# Fitting a Helical Minibinder to a DUF5615 Surface

A site that combines charged side chains, a nonpolar patch and the exposed backbone of a strand poses a mixed chemical problem. A binder must cover the nonpolar atoms while supplying partners for the polar groups that it takes out of water. Here such a site belongs to a DUF5615 domain-containing protein from Bryobacterales, and the binder is a 76-residue helical miniprotein. All structures and binding effects described here are computed, not measured.

Target sequence: MLTLLDENLPHSLRRLLKGHDVRTAAYQGWAGLTNGALLKAAEDAGFEVIVTADRGIRYQQNRRNSRVALIVLSDNDESVITSNADAILAAMRMAQPGAIVWVDLTE

Starting binder: MTEKEKEIVRAARKAGFPDAGEELKKYLEAHPDAADPRGEFMQKAMNSPEFKRKMRKQFGKEYPLRMVEFQAIVNQ

This is the structural model for those sequences.
């Protein structure tokens, strides 16, 4: 899936999400975009998934009736994310258009 | 359901999520105007420290993966 990483996530997550075309908001020139603007930009560019630690983005996805799926992580710490790549990959596999999947990474 | 999925559902019931399908149906009926009723329902479960603690106790380091799989079961 064509997948966007929110700017607050570690870029190393790109390497961990094998089998997906993973791009960062910074690489797209979208650093600093807020939830609504980021979602619109991702939609217009044909992204299928956004991975983010900002739980508020789902309200923008719902209000816009967006088909972009959201993977919402409970933590943006690089070591925590790296240790749980399998859970994130599982979330991406189950994601349907417009779906929201929470990945609870708290210990 | 697979045996793994049955284990996940059984653990969720013990942790306070007794019938995900029936509870979701009740929530949908009570909130017909909700933009994302399934999402709100799952967020309530994810915001329950007691539920999460019991699930984490059951699954240990596999907890994040098992909770993702639980969401897949509920969303089917």
């Amino acid at each position: 899936m064509l997948t966007l990483l929110d700017e607050n996530l570690p870029h190393s997550l790109r390497r961990l999400l094998k089998g997906h075309d993973v791009r960062t908001a910074a690489y797209q020139g979208w650093a600093g975009l807020t939830n609504g603007a980021l979602l619109k930009a991702a939609e217009d560019a044909g992204f299928e998934v956004i991975v983010t630690a900002d739980r508020g983005i789902r309200y923008q996805q719902n209000r816009r009736n967006s088909r972009v799926a959201l993977i919402v992580l409970s933590d943006n710490d690089e070591s925590v994310i790296t240790s749980n790549a399998d859970a994130i990959l599982a979330a991406m596999r189950m994601a349907q258009p417009g779906a929201i999947v929470w990945v609870d990474l708290t210990e | 359901m697979t045996e793994k999925e049955k284990e996940i559902v059984r653990a969720a019931r013990k942790a306070g999520f007794p019938d995900a399908g029936e509870e979701l149906k009740k929530y949908l009926e009570a909130h017909p105007d909700a933009a994302d009723p399934r999402g709100e329902f799952m967020q309530k479960a994810m915001n329950s420290p007691e539920f999460k603690r019991k699930m984490r106790k059951q699954f240990g380091k596999e907890y994040p993966l098992r909770m993702v799989e639980f969401q897949a079961i509920v969303n089917q």

In the starting model, binder helix 3 meets the target's Arg55, Arg58 and Trp102, helix 4 reaches its Asp104, and helix 5 lies along its Ala87, Ala90, Ala91 and Met94 and the neighbouring strand. Each variant is made from the parent sequence, meaning the best design up to that point.

## 1. Glutamine 71 to glutamate

With glutamine 71 changed to glutamate, predicted binding is essentially preserved. On binder helix 5, Gln71 rests against target Trp102 and hydrogen-bonds to its backbone. Glutamate, which has no side-chain donor, leans on target Met94 instead, and binder Lys52 loses its salt bridge to target Asp104. The new packing may offset these losses. The parent sequence is unchanged.

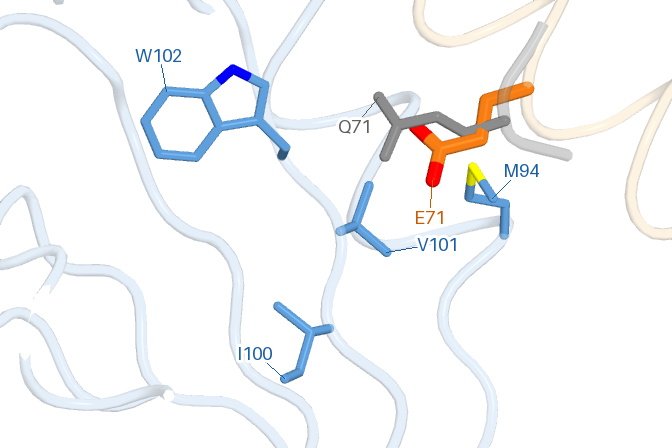
Glutamine 71 to glutamate, with the old side chain in gray, the new one in orange, and target Met94, Ile100, Val101 and Trp102 in blue. Dashes in these pictures mark polar contacts in a single prediction; the text follows the consensus of the predictions, so the two can differ.

## 2. Glutamine 43 to glutamate, proline 64 to threonine

The predicted affinity conferred by glutamine 43 to glutamate with proline 64 to threonine exceeds that of the parent sequence. On helix 3, position 43 trades a hydrogen bond to target Arg58 for a salt bridge and adds packing against target Trp102. On helix 5, proline only touches target Asn84, whereas threonine hydrogen-bonds to it and to the target's Asp104 backbone, and also contacts its Ala87 and Leu105. Either charge pairing or the new hydroxyl could account for the gain. Both replacements are carried forward.

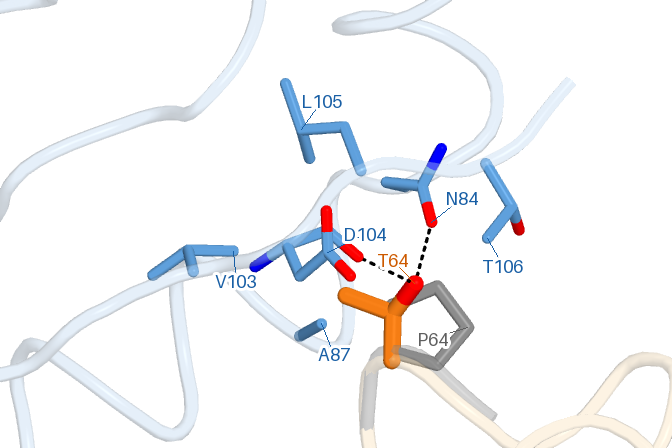
Proline 64 to threonine among target Asn84, Ala87, Asp104 and Leu105.

## 3. Glutamate 43 to tyrosine, arginine 56 to leucine, glutamine 71 to arginine

The variant combining glutamate 43 to tyrosine, arginine 56 to leucine and glutamine 71 to arginine is predicted to be strongly affinity-reducing. It removes side chains that pair with target Arg58, Asp104 and the Trp102 backbone, respectively. No reliable bound arrangement emerges, so new contacts cannot be described or the loss apportioned.

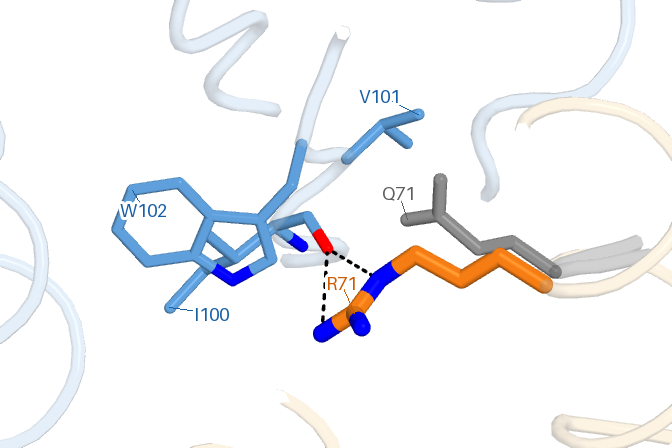
Glutamine 71 to arginine beside target Ile100, Val101 and Trp102.

## 4. Glutamine 71 to asparagine

With glutamine 71 changed to asparagine, modelled binding is severely impaired. The shorter amide keeps the bond to the target's Trp102 backbone but leaves its Val101. Binder Tyr63 loses target Asp104 and binder Thr64 loses target Ala87, although contacts appear elsewhere, including a salt bridge from binder Glu43 to target Arg55. In this background, reaching the strand with a shorter side chain may displace helix 5.

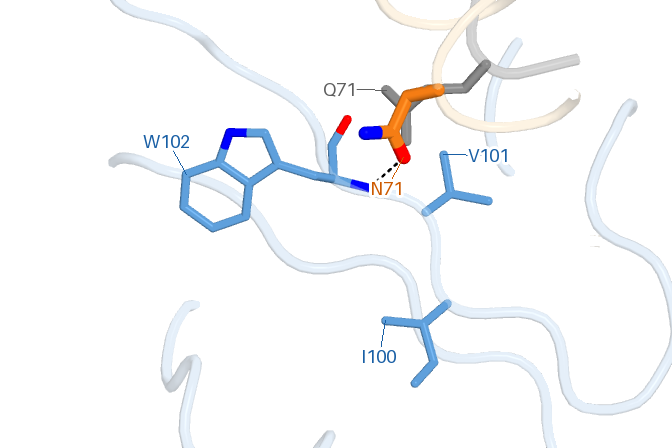
Glutamine 71 to asparagine beside target Ile100, Val101 and Trp102.

## 5. Lysine 52 to glutamate, glutamine 71 to glutamate

The computed affinity conferred by lysine 52 to glutamate with glutamine 71 to glutamate falls far below that of the parent sequence. The binder docks differently. Position 52 leaves target Asp104 for target Thr34 and Asn35, near the like charge of target Asp54, while position 71 abandons the strand for target Arg58 and Tyr59. Added negative charge may favor this rearrangement, but neither replacement is tested alone on this parent sequence.

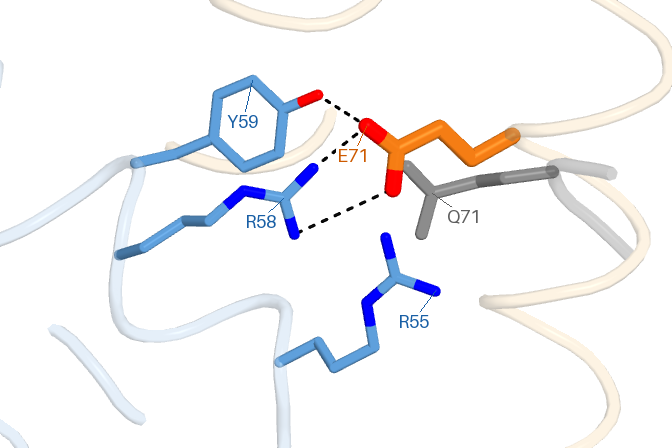
Glutamine 71 to glutamate near target Arg55, Arg58 and Tyr59, with the old binder laid onto the new pose.

## 6. Leucine 65 to valine

Leucine 65 to valine is classed by prediction as affinity-reducing. Both side chains touch target Ala87, so the contacts do not explain the result. Valine's lower preference for helices is one possible cause.

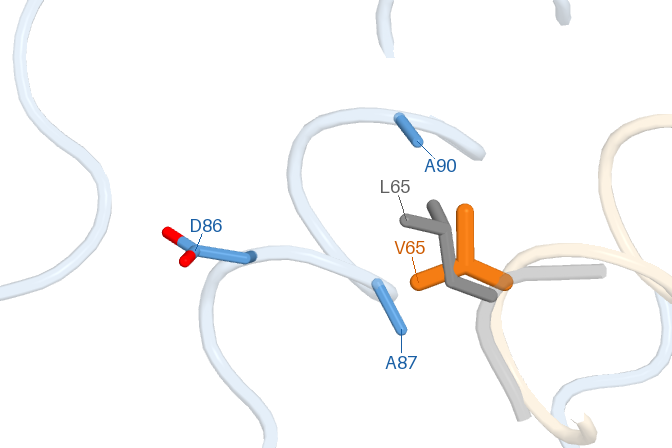
Leucine 65 to valine opposite target Asp86, Ala87 and Ala90.

## 7. Glutamate 43 to lysine, threonine 64 to isoleucine

Under glutamate 43 to lysine and threonine 64 to isoleucine, predicted binding is impaired. Lysine puts a positive charge beside target Arg58 in place of a salt bridge. Isoleucine, branched like threonine but lacking its hydroxyl, loses the hydrogen bonds and retains only target Leu105. Binder Tyr63 and Leu65 also part from target Asp104 and Ala87, respectively. Either replacement could contribute.

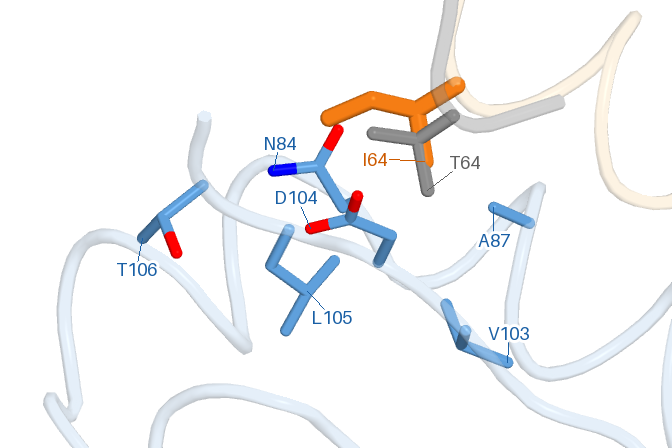
Threonine 64 to isoleucine among target Asn84, Ala87, Asp104 and Leu105.

## 8. Glutamate 40 to arginine, threonine 64 to asparagine, glutamate 69 to lysine

With glutamate 40 to arginine, threonine 64 to asparagine and glutamate 69 to lysine, expected affinity trails that of the parent sequence. Position 40 loses a marginal contact with target Arg58, and position 69 grazes target Met94 as before. Asn64 still bonds to target Asn84 but gives up threonine's packing and its bond to the target's Asp104 backbone, and binder Val68 loses target Val103. The contacts change most at position 64, although the charge reversals may also matter.

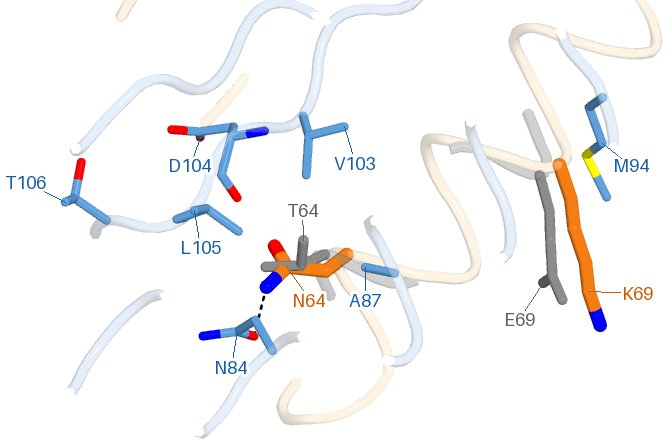
Threonine 64 to asparagine and glutamate 69 to lysine, with target Asn84, Ala87, Met94 and Asp104.

## 9. Threonine 64 to histidine

Threonine 64 to histidine is computed to be strongly affinity-reducing. Threonine fits among target Asn84, Ala87, Asp104 and Leu105, whereas with histidine the binder cannot be placed with confidence. The imidazole ring is probably too bulky for this recess.

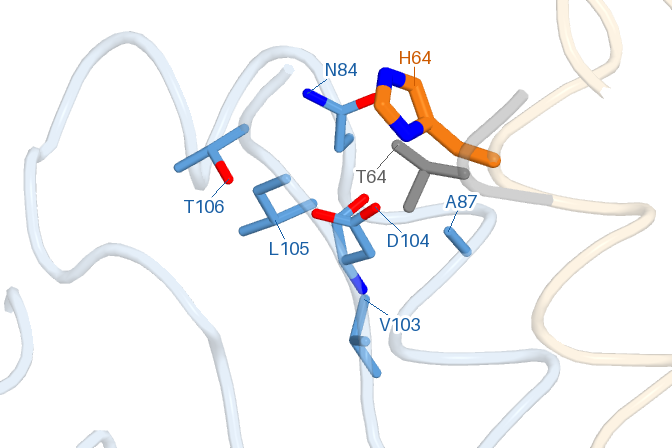
Threonine 64 to histidine with target Asn84, Ala87, Asp104 and Leu105.

## 10. Lysine 52 to leucine

With lysine 52 changed to leucine, modelled binding is roughly preserved. On helix 4, lysine pairs with target Asp104 but also lies near the positive target Arg55. Leucine merely brushes Asp104, while binder Gln71 gains contact with target Met94. Lost attraction and relieved repulsion may cancel. The parent sequence keeps lysine.

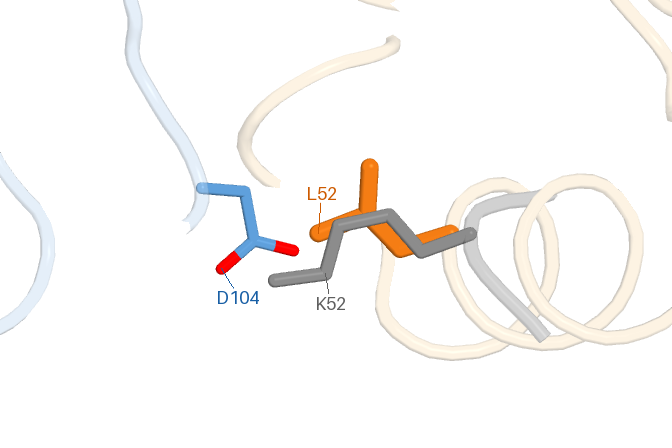
Lysine 52 to leucine near target Asp104.

## 11. Valine 68 to tyrosine

The predicted affinity conferred by valine 68 to tyrosine trails that of the parent sequence by a wide margin. Valine, midway along helix 5, sits on the nonpolar patch of target Ala90, Ala91 and Val103. Tyrosine leaves Val103, reaches the target's Met94 and Val101, and bonds to its Ala87 backbone. Despite further gains elsewhere, binder Tyr63 loses target Asp104 and binder Thr64 loses target Ala87, as in variant 4. The large ring plausibly levers the helix out of its seat.

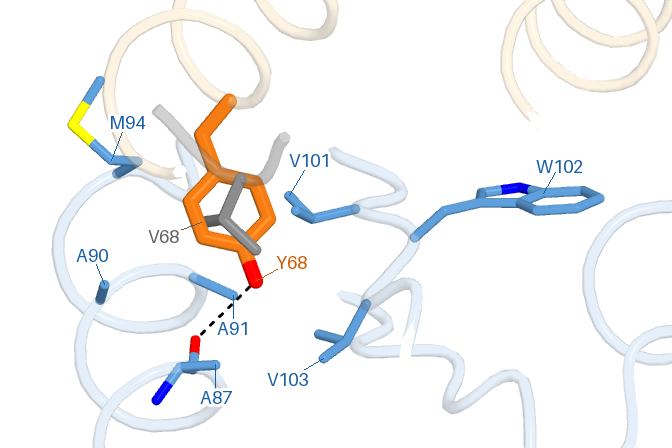
Valine 68 to tyrosine over target Ala87, Ala90, Ala91, Met94 and Val103.

## 12. Glutamine 71 to arginine

Glutamine 71 to arginine, now made alone, is predicted to be strongly affinity-reducing. Glutamine lies against target Val101 and Trp102, and no trustworthy complex is obtained with arginine. A long cation probably fits poorly against this strand. This replacement could by itself account for the result of variant 3.

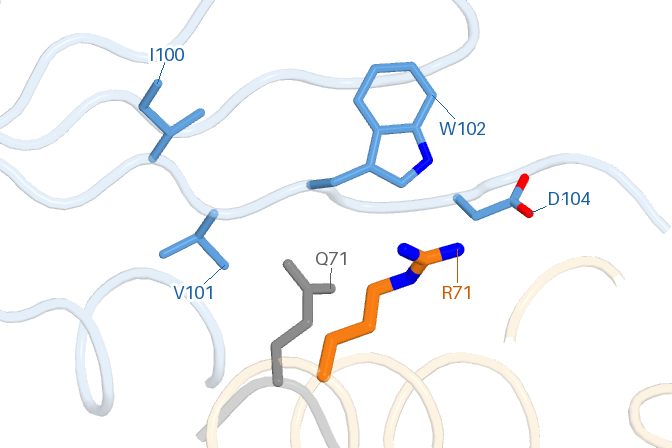
Glutamine 71 to arginine with target Ile100, Val101, Trp102 and Asp104.

## 13. Aspartate 19 to glutamate

With aspartate 19 changed to glutamate, predicted binding is improved. Neither residue, on binder helix 2, makes lasting contact with the target, so direct contacts offer no explanation. Glutamate generally suits helices better and may steady the binder's fold. It joins the parent sequence.

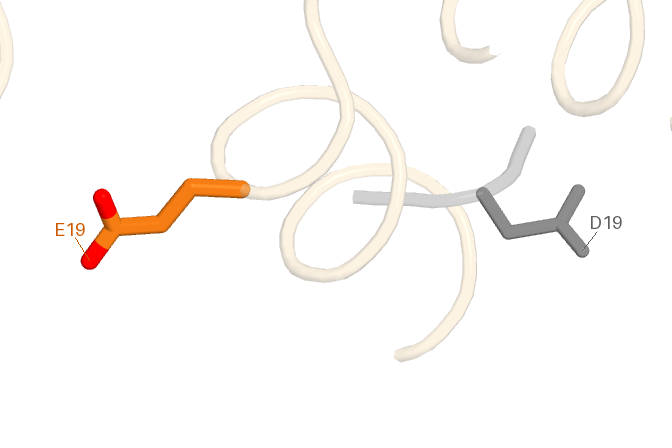
Aspartate 19 to glutamate, with the old binder laid onto the new pose and no target residue near enough to draw.

## 14. Methionine 46 to phenylalanine, threonine 64 to histidine, glutamine 71 to asparagine

With methionine 46 to phenylalanine, threonine 64 to histidine and glutamine 71 to asparagine, computed affinity is far below that of the parent sequence. Binder Met46 and Gln71 ordinarily both touch target Trp102, and Thr64 bonds to the target's Asp104 backbone, but this variant has no dependable docking. Histidine is a likely contributor, given variant 9, and the effect of phenylalanine remains unknown.

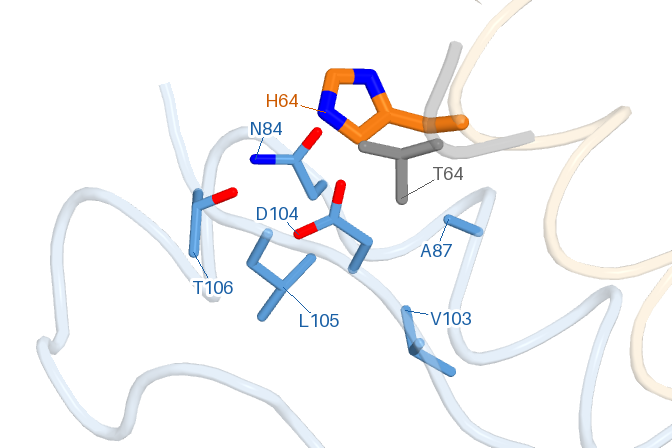
Threonine 64 to histidine near target Ala87, Asp104, Leu105 and Thr106.

## 15. Methionine 46 to tyrosine, valine 68 to methionine

The pairing of methionine 46 to tyrosine with valine 68 to methionine is modelled as affinity-reducing. Tyrosine keeps target Trp102, bonds to its backbone and extends to target Val103 and Asp104. Met68 exchanges target Ala90 for Met94, and binder Thr64 loses target Leu105. Larger side chains may buy their new contacts at the expense of fit nearby, though their separate effects are unresolved.

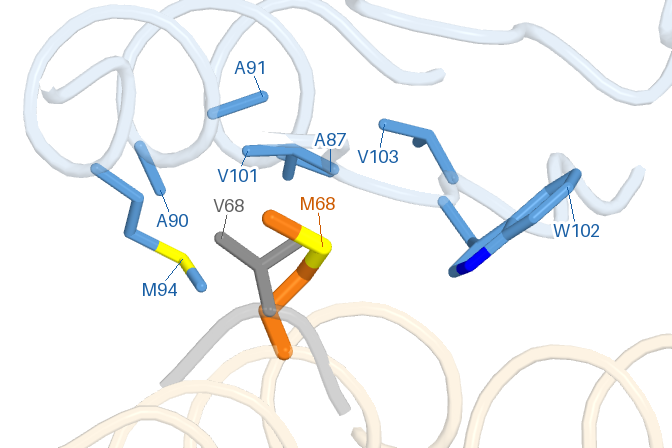
Valine 68 to methionine over target Ala90, Ala91, Met94, Val101 and Val103.

## 16. Glutamate 43 to glutamine, threonine 64 to asparagine

Under glutamate 43 to glutamine and threonine 64 to asparagine, expected binding is impaired. Gln43 stays on target Trp102 but exchanges the salt bridge to target Arg58 for a hydrogen bond to target Gln60. Asn64 bonds to target Asn84 in place of the Asp104 backbone and loses target Ala87 and Leu105. Both amides find partners, but together they seem to be poor substitutes for charge pairing and close fit.

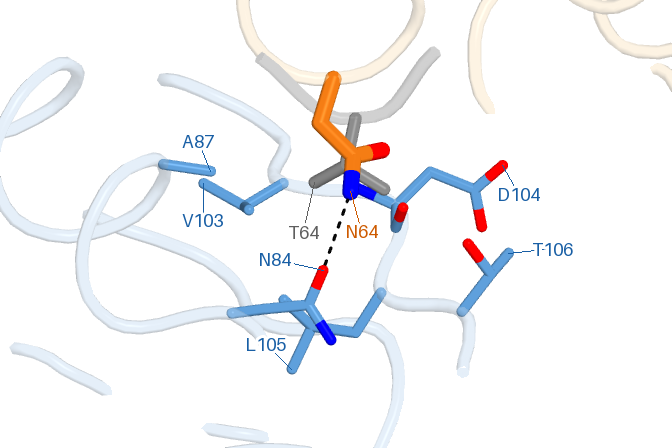
Threonine 64 to asparagine among target Asn84, Ala87, Asp104 and Leu105.

## 17. Lysine 25 to glutamate, asparagine 47 to glutamine, glutamine 71 to asparagine

The predicted affinity conferred by lysine 25 to glutamate, asparagine 47 to glutamine and glutamine 71 to asparagine exceeds that of the parent sequence. Position 25, on helix 2, has no persistent target contact in either form. The longer Gln47 keeps the hydrogen bond to target Arg55 and now also packs against it. Asn71 stops packing against target Trp102 but keeps Val101 and bonds to the backbones of both Ile100 and Trp102, as suits an amide that can donate and accept. Binder Met46 also reaches target Asp104.

The contrast with variant 4 suggests that the value of Asn71 depends on its background, which now includes Glu19, Glu25 and Gln47. No single replacement can be credited, and all three are carried forward.

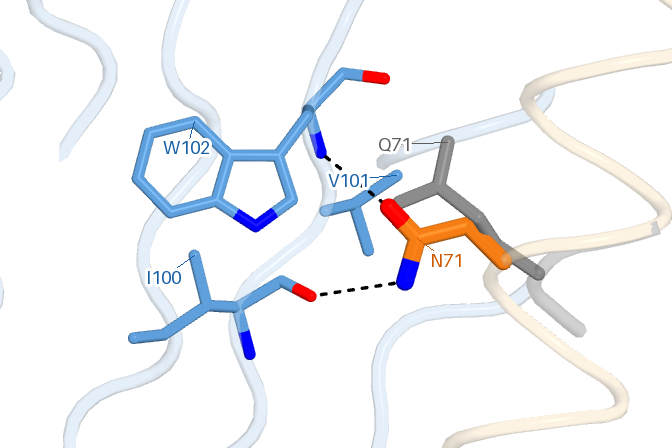
Glutamine 71 to asparagine alongside target Ile100, Val101 and Trp102.

## 18. Asparagine 75 to methionine

Asparagine 75 to methionine is classed by prediction as affinity-reducing. Near the end of helix 5, asparagine hydrogen-bonds to the backbone of target Ile100, which methionine only skims. Binder Glu43 loses its packing against target Arg58, while binder Asp36 gains a salt bridge there. The exposed backbone appears to prefer a polar partner.

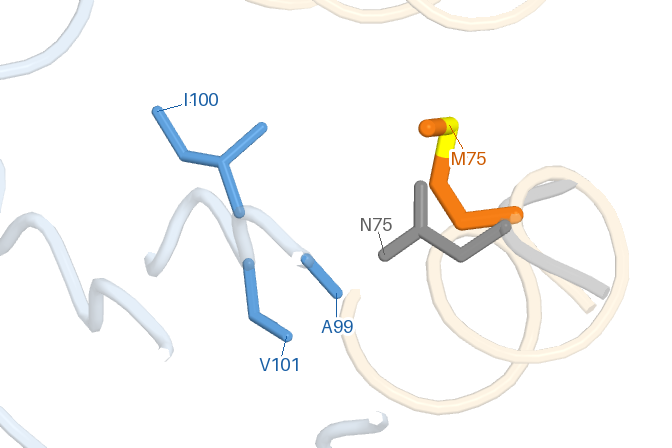
Asparagine 75 to methionine beside target Ala99, Ile100 and Val101.

## 19. Arginine 38 to leucine, glutamate 43 to glutamine, glutamine 58 to glutamate

Under the binder replacements arginine 38 to leucine, glutamate 43 to glutamine and glutamine 58 to glutamate, modelled binding is severely impaired. Binder positions 38 and 58 have no stable target contact before or after. Position 43 gives up target Arg58, Tyr59 and Trp102 for a hydrogen bond to target Gln60. Binder Gln47 and Asn71 lose their bonds to target Arg55 and Ile100, respectively, and binder Thr64 leaves target Ala87. Neutralizing Glu43 is a plausible cause, but the other replacements may act through the fold or overall charge.

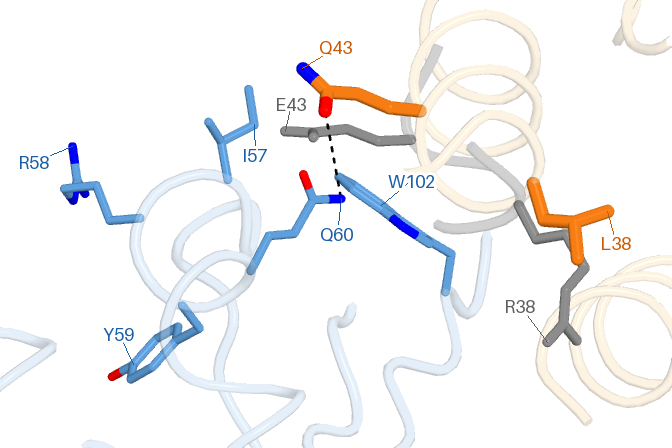
Glutamate 43 to glutamine and arginine 38 to leucine, with target Arg58, Tyr59, Gln60 and Trp102.

## What the target asks of a binder

Variant 17 is the best design overall, with predicted binding far better than that of the starting binder. It carries Glu19, Glu25, Glu43, Gln47, Thr64 and Asn71.

Final binder: MTEKEKEIVRAARKAGFPEAGEELEKYLEAHPDAADPRGEFMEKAMQSPEFKRKMRKQFGKEYTLRMVEFNAIVNQ

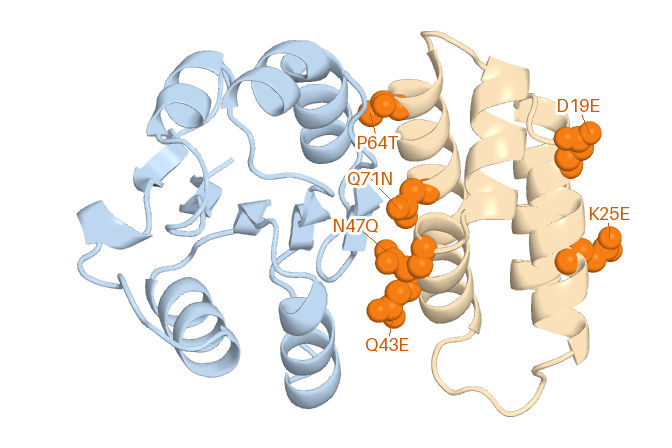
The whole final complex, with the target in pale blue, the binder in pale orange and the side chains that differ from the start as orange spheres.

On helix 5, the predictions favor compact side chains matched to their surroundings. Threonine at 64 combines packing against target Ala87 and Leu105 with hydrogen bonds to the target's Asp104 backbone and Thr106. Valine at 68 covers the alanine-rich patch, and leucine is preferred to valine at 65. Amides at 71 and 75 satisfy the target strand's backbone at Ile100 and Trp102, with the better length at 71 depending on the rest of the sequence.

On helix 3, the favored design places glutamate at 43 against target Arg58, methionine at 46 against target Trp102 and glutamine at 47 against target Arg55. Binder Lys52, Arg56 and Tyr63 surround target Asp104, although leucine is tolerated at 52.

The predictions disfavor histidine at 64, tyrosine at 68, arginine at 71 and methionine at 75, as well as the tested combinations that remove the acid at 43 or introduce one at 52. They suggest that a new contact is worth having only when it leaves the neighbouring ones in place.